# Mutating an antibody Fv against a bacterial DUF3892 domain-containing protein

The target was a bacterial DUF3892 domain-containing protein: MTEIEITGIRKDNGNHENPFEAISHYRWVQHGTDNGGISPRLKVVGWLDDGVKAYVERVRPRAYCYVNTSRNGTRFLQTEADATEQNNLLKLPEV

The starting Fv, numbered sequentially along VH and VL, was: VH: EVQLEESGPELVRPGTSVKISCKASGYNFNTGRIGWVKQRPGHGFEWIGDIFIEIGLVTNNEKFRGKAILTADTSSSTAYMQLSSLTSEDSAVYFCARGAGPGIRYGYWGQGTSVTVSS VL: DIVLTQAAFSNPVTLGASASISCRSSKSVVRGNGITLLYWYLQKPGQSPQLLIYQASKRASGAPDRFSGSGSGTDFTLRISRVEAEDVGVYYCAQDYSVSFTFGGGTKLEIK

Predicted starting complex, target first:
Amino acid sequence: MTEIEITGIRKDNGNHENPFEAISHYRWVQHGTDNGGISPRLKVVGWLDDGVKAYVERVRPRAYCYVNTSRNGTRFLQTEADATEQNNLLKLPEV
Amino acid sequence: EVQLEESGPELVRPGTSVKISCKASGYNFNTGRIGWVKQRPGHGFEWIGDIFIEIGLVTNNEKFRGKAILTADTSSSTAYMQLSSLTSEDSAVYFCARGAGPGIRYGYWGQGTSVTVSS
Amino acid sequence: DIVLTQAAFSNPVTLGASASISCRSSKSVVRGNGITLLYWYLQKPGQSPQLLIYQASKRASGAPDRFSGSGSGTDFTLRISRVEAEDVGVYYCAQDYSVSFTFGGGTKLEIK
């Protein structure tokens, strides 16, 4: 599978009205391999644009990510909505 | 212009392996993905897997895990698919393909490689 | 595991008339941002597939403007206005919503 798990976020020190814009990097892993790392937001956005599937799984079932755009034109990852919001990217550990 | 050129037809025996190449030109090979698709008469198209060059990700459809191994050589701008333990069900035309742009799946395709497995 | 269902043959059409080809998905293929991850491909005899439509309704570069796509969540239609002889081939829908990329069984366009 072309799936990676997003397991953490790194925030910048900027002042952001949209909290997803504060995320400068995502930590990710491809389970069952040595592949993983902490990568800049726009790099990870580019991978999703290329067709890489990414998900958050703080709780089951996992929530898949898509690319969204803020009013300011900033592109970022967001998870599909679920009733619990427990797989929201903003709830991931900071790295 | 984006072009994908696949290696020529293969006639092979059961139980052997074959390696198909897909040489890319007209774009930065390190970006995006090269995917592989199988077409058999009566079975339509089946997605085999993708290789994402920059991130170093290789994926397969679960059905092809252990059957197809995807690799790439950035110095020659060439992607490869090796099929192992060939049976008659592996007789097909195999296409490589590339995304057509951000968020757009396969829009550029190779000409197809015919693989015939016969005893 | 998303299944795309197409009839194997279209109703035969005369040159210059309109044709419609249907595709039904077993599950919705719409992402949370509203983007529909459905594609239409044409494979002409002896050729590689050609992308015609992406995101259900957007025409791919190089696709003639007589091709259009429409549909909602699970039901999709490719429409061909003013059918030409060169439109003969098999039309496939495909989806990229699930982790597996899957194709419909294909619909052969017939000209009477």

All structures and effects on binding were computed predictions, not measurements.

## 1. VH F52L

Grafting VH F52L onto the starting design improved its predicted grip on the target. In CDR-H2, Phe52 had rested against the target's Asp50, Gly51 and Val52, at the end of a helix and in the following loop. Leu52 instead met Trp47 in that helix, while VH Arg33 settled against the patch the ring had left. The smaller side chain probably made room for the arginine while keeping a hydrophobic contact of its own. This candidate became the baseline.

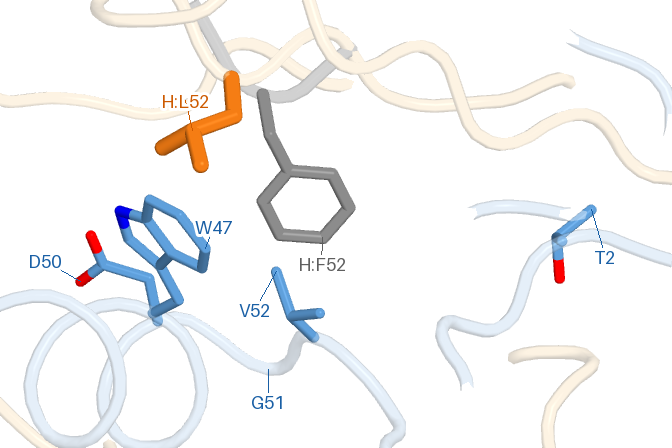
VH F52L, with the old side chain gray, the new one orange, and target Thr2, Trp47, Asp50, Gly51 and Val52 blue. These views use one predicted model apiece and draw its polar contacts as dashes; the discussion ignores those that don't recur across predictions.

## 2. VH G56S

For VH G56S, the predicted verdict was a gain. In the baseline, Gly56 of CDR-H2 only grazed the target's loop residue Asn35. Ser56 formed a backbone hydrogen bond to it, as did neighboring VH Ile55. Because these bonds came from the main chain, serine may have helped by restricting a flexible loop to a suitable shape. The mutation was carried forward.

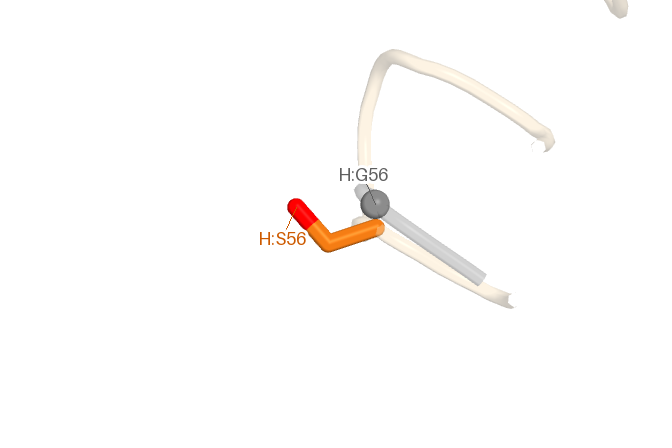
VH G56S, with no target residue close enough to be drawn.

## 3. VH V58H

When VH V58H was introduced into the baseline, predicted binding held steady. Valine and histidine at this CDR-H2 position both hydrogen-bonded to the target's Gln30 through the backbone, which probably explains why the side chain mattered little. The baseline kept Val58.

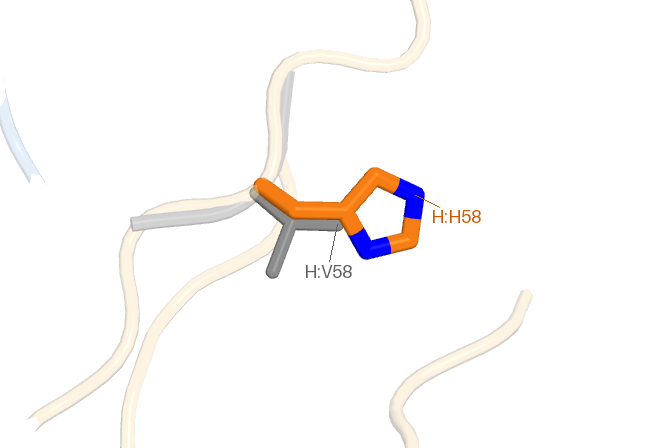
VH V58H, with no target residue near enough to show.

## 4. VH R33L and VH V58I

With VH R33L and VH V58I in place, the Fv was predicted to bind about as before. Arg33 in CDR-H1 had hydrogen-bonded to the backbone of target Asp50 and Gly51 and lain against both and Val52. Leucine, which has no side-chain donor, retained only nonpolar contact with Asp50, and VH Ile55 lost its bond to Asn35.

However, VH Arg105 now bonded to the Gly51 backbone, and the main chain of Ile58 reached target Thr2 as well as Gln30. Gains and losses may have canceled. Neither mutation was kept.

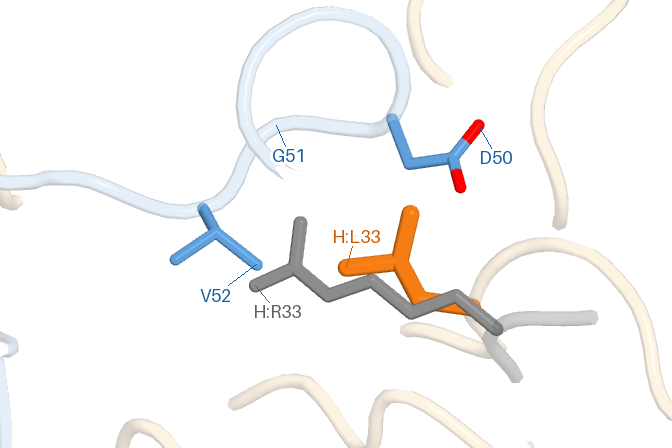
VH R33L beside target Asp50, Gly51 and Val52.

## 5. VH T31R and VL N33F

As for VH T31R with VL N33F, the Fv ended up with weaker predicted binding. VH position 31 in CDR-H1 only brushed target Asp50, as either threonine or arginine. In CDR-L1, Phe33 preserved contact with target Tyr66 and reached Ala81, but gave up the hydrogen bond from Asn33 to the Val67 backbone. VH Leu57 gained contact with target Asn35, while VH Ile55 lost its bond there. The decline could not be assigned to either mutation, and both were dropped.

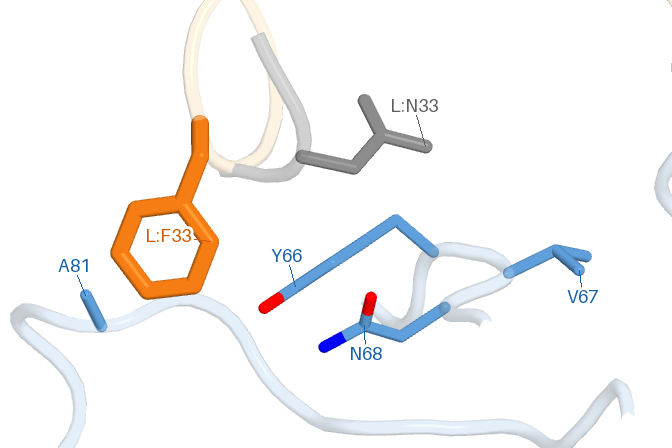
VL N33F beside target Tyr66, Val67, Asn68 and Ala81.

## 6. VH R33K and VL D96E

Grafting VH R33K and VL D96E onto the baseline greatly loosened its predicted grip. Lys33 still touched target Asp50 and bonded to the Gly51 backbone, but lost arginine's other interactions. In CDR-L3, Glu96 kept the backbone hydrogen bond to the target's strand residue Lys53 but not the salt bridge Asp96 had made. An extra methylene may have misplaced the carboxylate, although neither mutation was tested alone. Both preserved charge, yet neither preserved the original contacts. The pair was discarded.

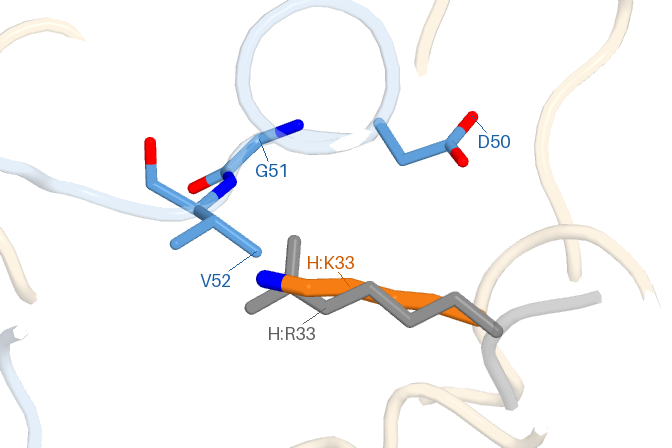
VH R33K beside target Asp50, Gly51 and Val52.

## 7. VH E54L

The predicted verdict on VH E54L was a large loss. Glu54 in CDR-H2 had formed a salt bridge with Lys43 on the target helix, an interaction that uncharged leucine cannot make. The candidate could not be placed reliably on the target, so its new contacts were unknown. The result suggested that this charge pair helped anchor the Fv, and Glu54 stayed.

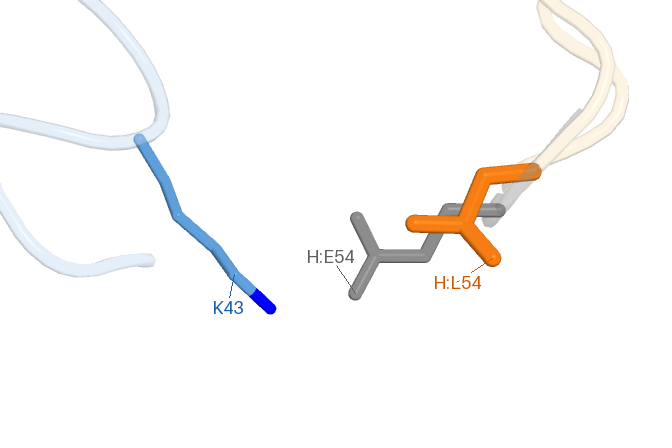
VH E54L beside target Lys43.

## 8. VH V58A and VL G32L

When VH V58A and VL G32L were introduced together, predicted binding declined sharply. The original residues had made backbone hydrogen bonds, VH Val58 to target Gln30 and VL Gly32, in CDR-L1, to target Glu80. No dependable arrangement of the new complex emerged. Since position 58 had tolerated other side chains, leucine was the likelier cause, but alanine could not be cleared. Neither was retained.

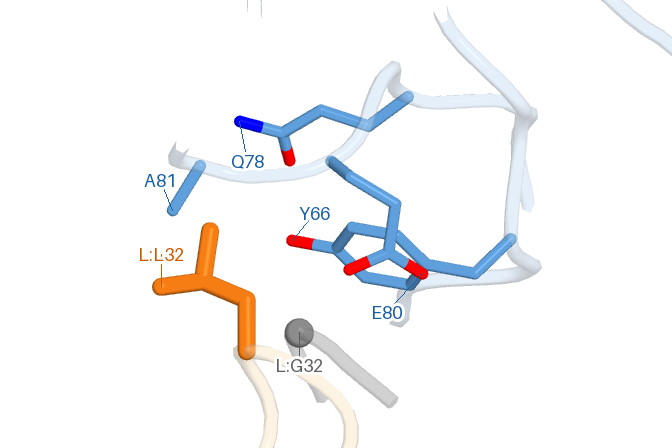
VL G32L beside target Tyr66, Gln78, Glu80 and Ala81.

## 9. VH V58Q and VL G32R

Once VH V58Q and VL G32R were both present, the Fv was predicted to bind far more loosely. Gln58 maintained the backbone bond to target Gln30. Arg32 spread across target Tyr66, Glu80 and Ala81 and bonded to the Thr79 backbone, while VH Arg105 gained a bond to the Gly51 backbone. Yet glycine's main-chain bond to Glu80 disappeared, and no salt bridge replaced it. That bond may have mattered more than the added contact, though the mutations were not separated. The baseline stood.

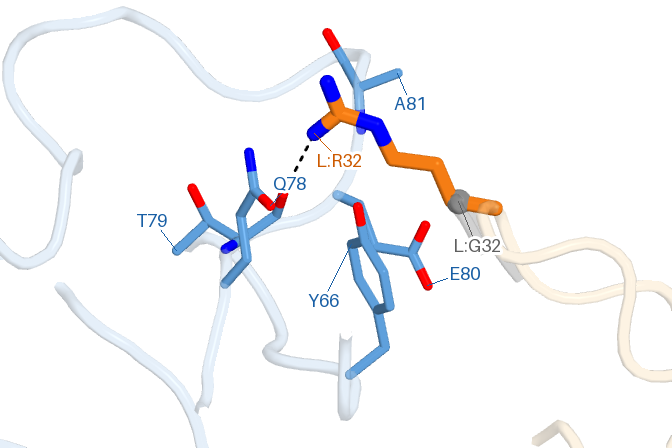
VL G32R beside target Tyr66, Gln78, Thr79, Glu80 and Ala81.

## 10. VH T59Y

As for VH T59Y, the Fv ended up binding far worse in the prediction. Thr59 in CDR-H2 had sat against Thr2 near the target's N-terminus. Tyrosine kept that contact and extended to Val52. Meanwhile, VH Arg33 lost its contact with Val52 and its bond to the Gly51 backbone, and VH Ile55 lost its bond to Asn35. The ring appeared to intrude on a site already occupied by the arginine. It was not adopted.

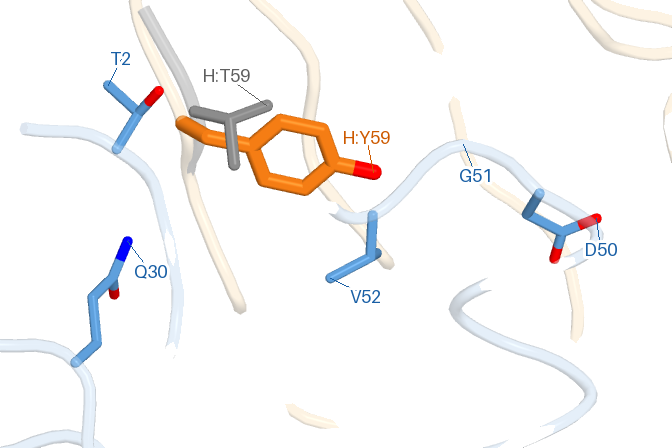
VH T59Y beside target Thr2, Gln30, Asp50, Gly51 and Val52.

## 11. VL G32S

Grafting VL G32S onto the baseline left its predicted grip essentially unchanged. Unlike arginine, serine preserved the backbone bond to target Glu80. It also touched Tyr66 and Glu80 and used its hydroxyl to bond to Glu80 and the Ala81 backbone. Elsewhere, VH Glu62 bonded to the backbone of target Met1. A small polar residue evidently fitted, but the extra contacts brought no clear benefit, and Gly32 remained.

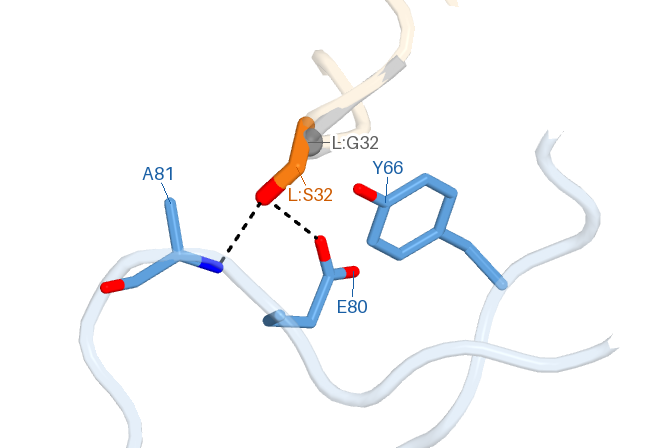
VL G32S beside target Tyr66, Glu80 and Ala81.

## 12. VH P102N

For VH P102N, the computed verdict was a loss. Pro102 in CDR-H3 had leaned against Asp49 in the target helix, whereas asparagine made no lasting contact. Adjacent VH Gly103 also lost its main-chain hydrogen bond to the Asp49 backbone. Proline's rigid ring probably both supplied a contact surface and positioned its neighbor, and it was retained.

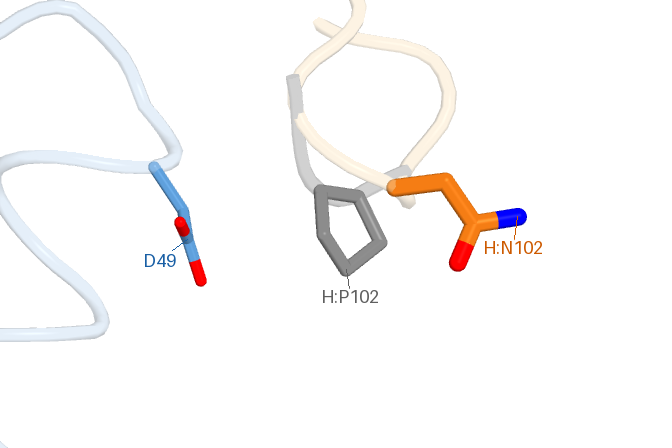
VH P102N beside target Asp49.

## 13. VH T59N

When VH T59N was introduced, predicted binding declined steeply. Asparagine stayed against target Thr2 and even added a hydrogen bond to it. As with tyrosine, however, VH Arg33 lost its bond to the Gly51 backbone, which VH Arg105 now took up. A similar handover had been tolerated in candidate 4, so the contacts did not fully explain the drop. Threonine's compact, branched shape may have been what both replacements lacked. The baseline kept Thr59.

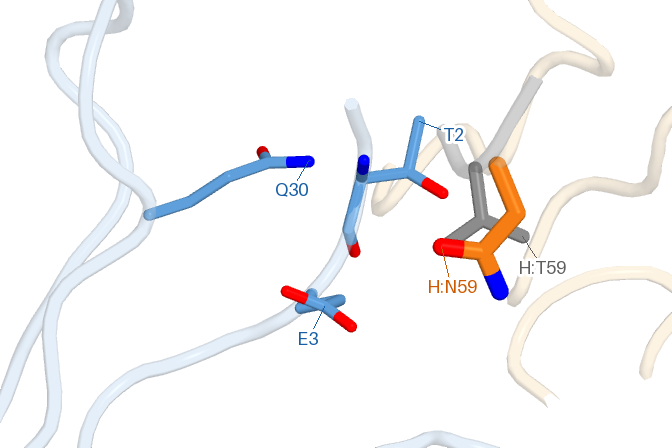
VH T59N beside target Thr2, Glu3 and Gln30.

## 14. VH V58H and VL G32Y

Once VH V58H was combined with VL G32Y, the Fv was predicted to bind much more loosely. His58 kept the backbone bond to target Gln30 and had been neutral alone, which pointed to the tyrosine. Tyr32 lay against target Tyr66 and Ala81 but forfeited the backbone bond to Glu80. VH Arg33 also lost its Gly51 bond and Val52 contact. Together with the leucine, arginine and serine results, this suggested that bulk at VL position 32 kept the main chain from reaching Glu80. Neither mutation was carried forward.

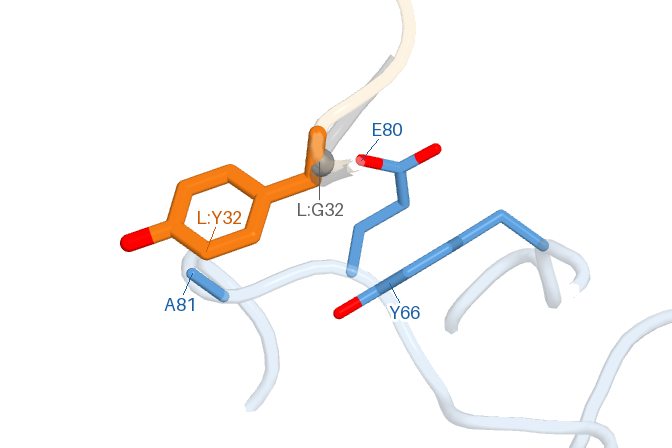
VL G32Y beside target Tyr66, Glu80 and Ala81.

## 15. VH S56F

As for VH S56F, the Fv ended up with poorer predicted binding. Phe56 merely skimmed target Asn35, losing serine's backbone bond, and a new hydrogen bond from VH Glu54 to target Trp47 did not make up the difference. Since glycine had also done worse than serine, a small side chain seemed best at holding the loop against Asn35. Ser56 stayed.

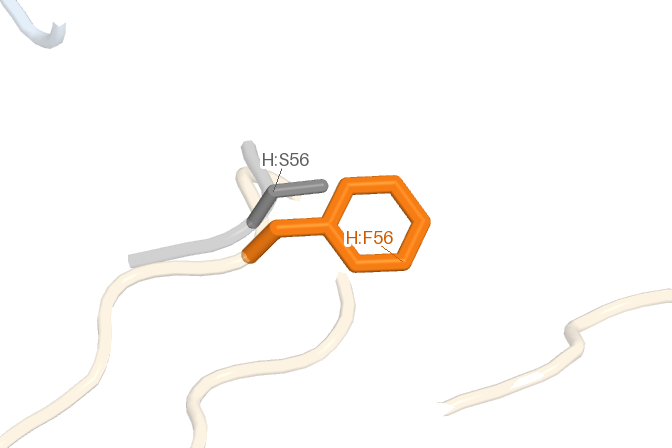
VH S56F, with no target residue within drawing range.

## 16. VH I55V and VL N33L

Grafting VH I55V and VL N33L onto the baseline improved its predicted grip. Like isoleucine, Val55 nestled against target Trp28 and Trp47 and bonded to Asn35 through its backbone. Leu33 kept contact with target Tyr66 but lacked asparagine's bond to the Val67 backbone, and VH Arg33 no longer lay against Gly51.

The contacts did not explain the gain, and neither mutation could be credited alone. They did show that the Val67 bond, also lost in candidate 5, was dispensable in this combination. Both mutations were adopted.

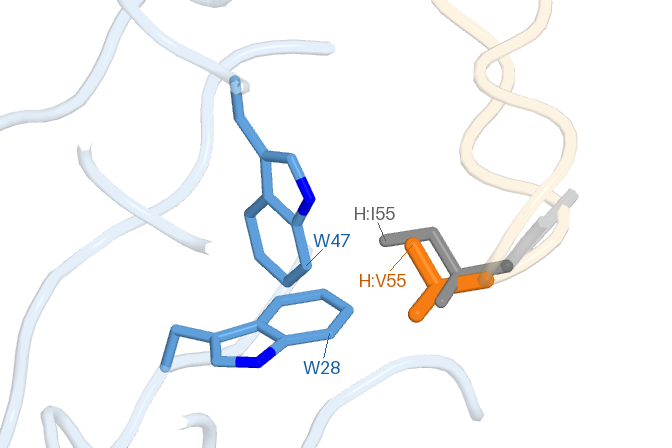
VH I55V beside target Trp28 and Trp47.

## The resulting Fv

The best design carried VH F52L, I55V and G56S with VL N33L. It was predicted to bind far better than the starting Fv, through a confidently modeled interface.

Its sequence was: VH: EVQLEESGPELVRPGTSVKISCKASGYNFNTGRIGWVKQRPGHGFEWIGDILIEVSLVTNNEKFRGKAILTADTSSSTAYMQLSSLTSEDSAVYFCARGAGPGIRYGYWGQGTSVTVSS VL: DIVLTQAAFSNPVTLGASASISCRSSKSVVRGLGITLLYWYLQKPGQSPQLLIYQASKRASGAPDRFSGSGSGTDFTLRISRVEAEDVGVYYCAQDYSVSFTFGGGTKLEIK

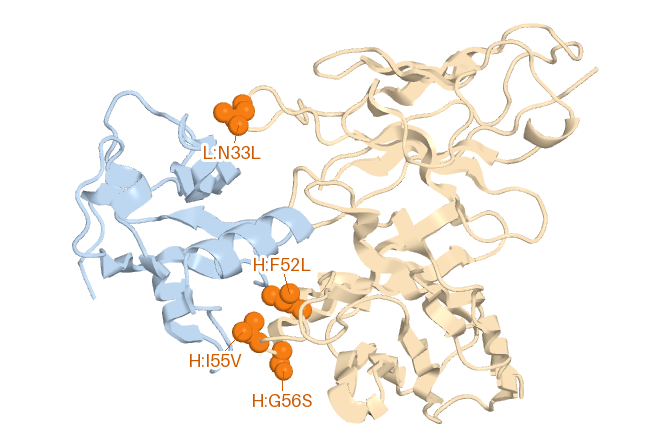
The final complex, with the target pale blue, the Fv pale orange and the mutated side chains as orange spheres.

## What the target wanted from a binder

The predictions favored aliphatic side chains in CDR-H2: Leu52 against target Trp47, Val55 against Trp28 and Trp47, and Leu57, never varied, against Ile4, Gln30 and Val52. Around these, they favored an acid at VH 54 for target Lys43, serine at VH 56 for the backbone bond to Asn35, and threonine at VH 59 beside Thr2. VH 58 worked through its backbone and accepted histidine. VH Arg33 served the target's Asp50 to Val52 segment, though leucine was tolerated in one combination, and VH Pro102 and Gly103 held Asp49.

In VL, the preferred models had glycine or serine at position 32 for target Glu80, leucine at 33 against Tyr66, and aspartate at 96 for Lys53. The unvaried VL Arg31 also paired with Glu80, and VL Val99 touched Glu3 and Lys53.

The predictions argued against bulk at VL 32 or VH 56, replacing VH Thr59 or Pro102, and breaking the salt bridge to Lys43 or, less certainly, to Lys53. Added contacts generally did not pay when they came at the cost of established backbone hydrogen bonds.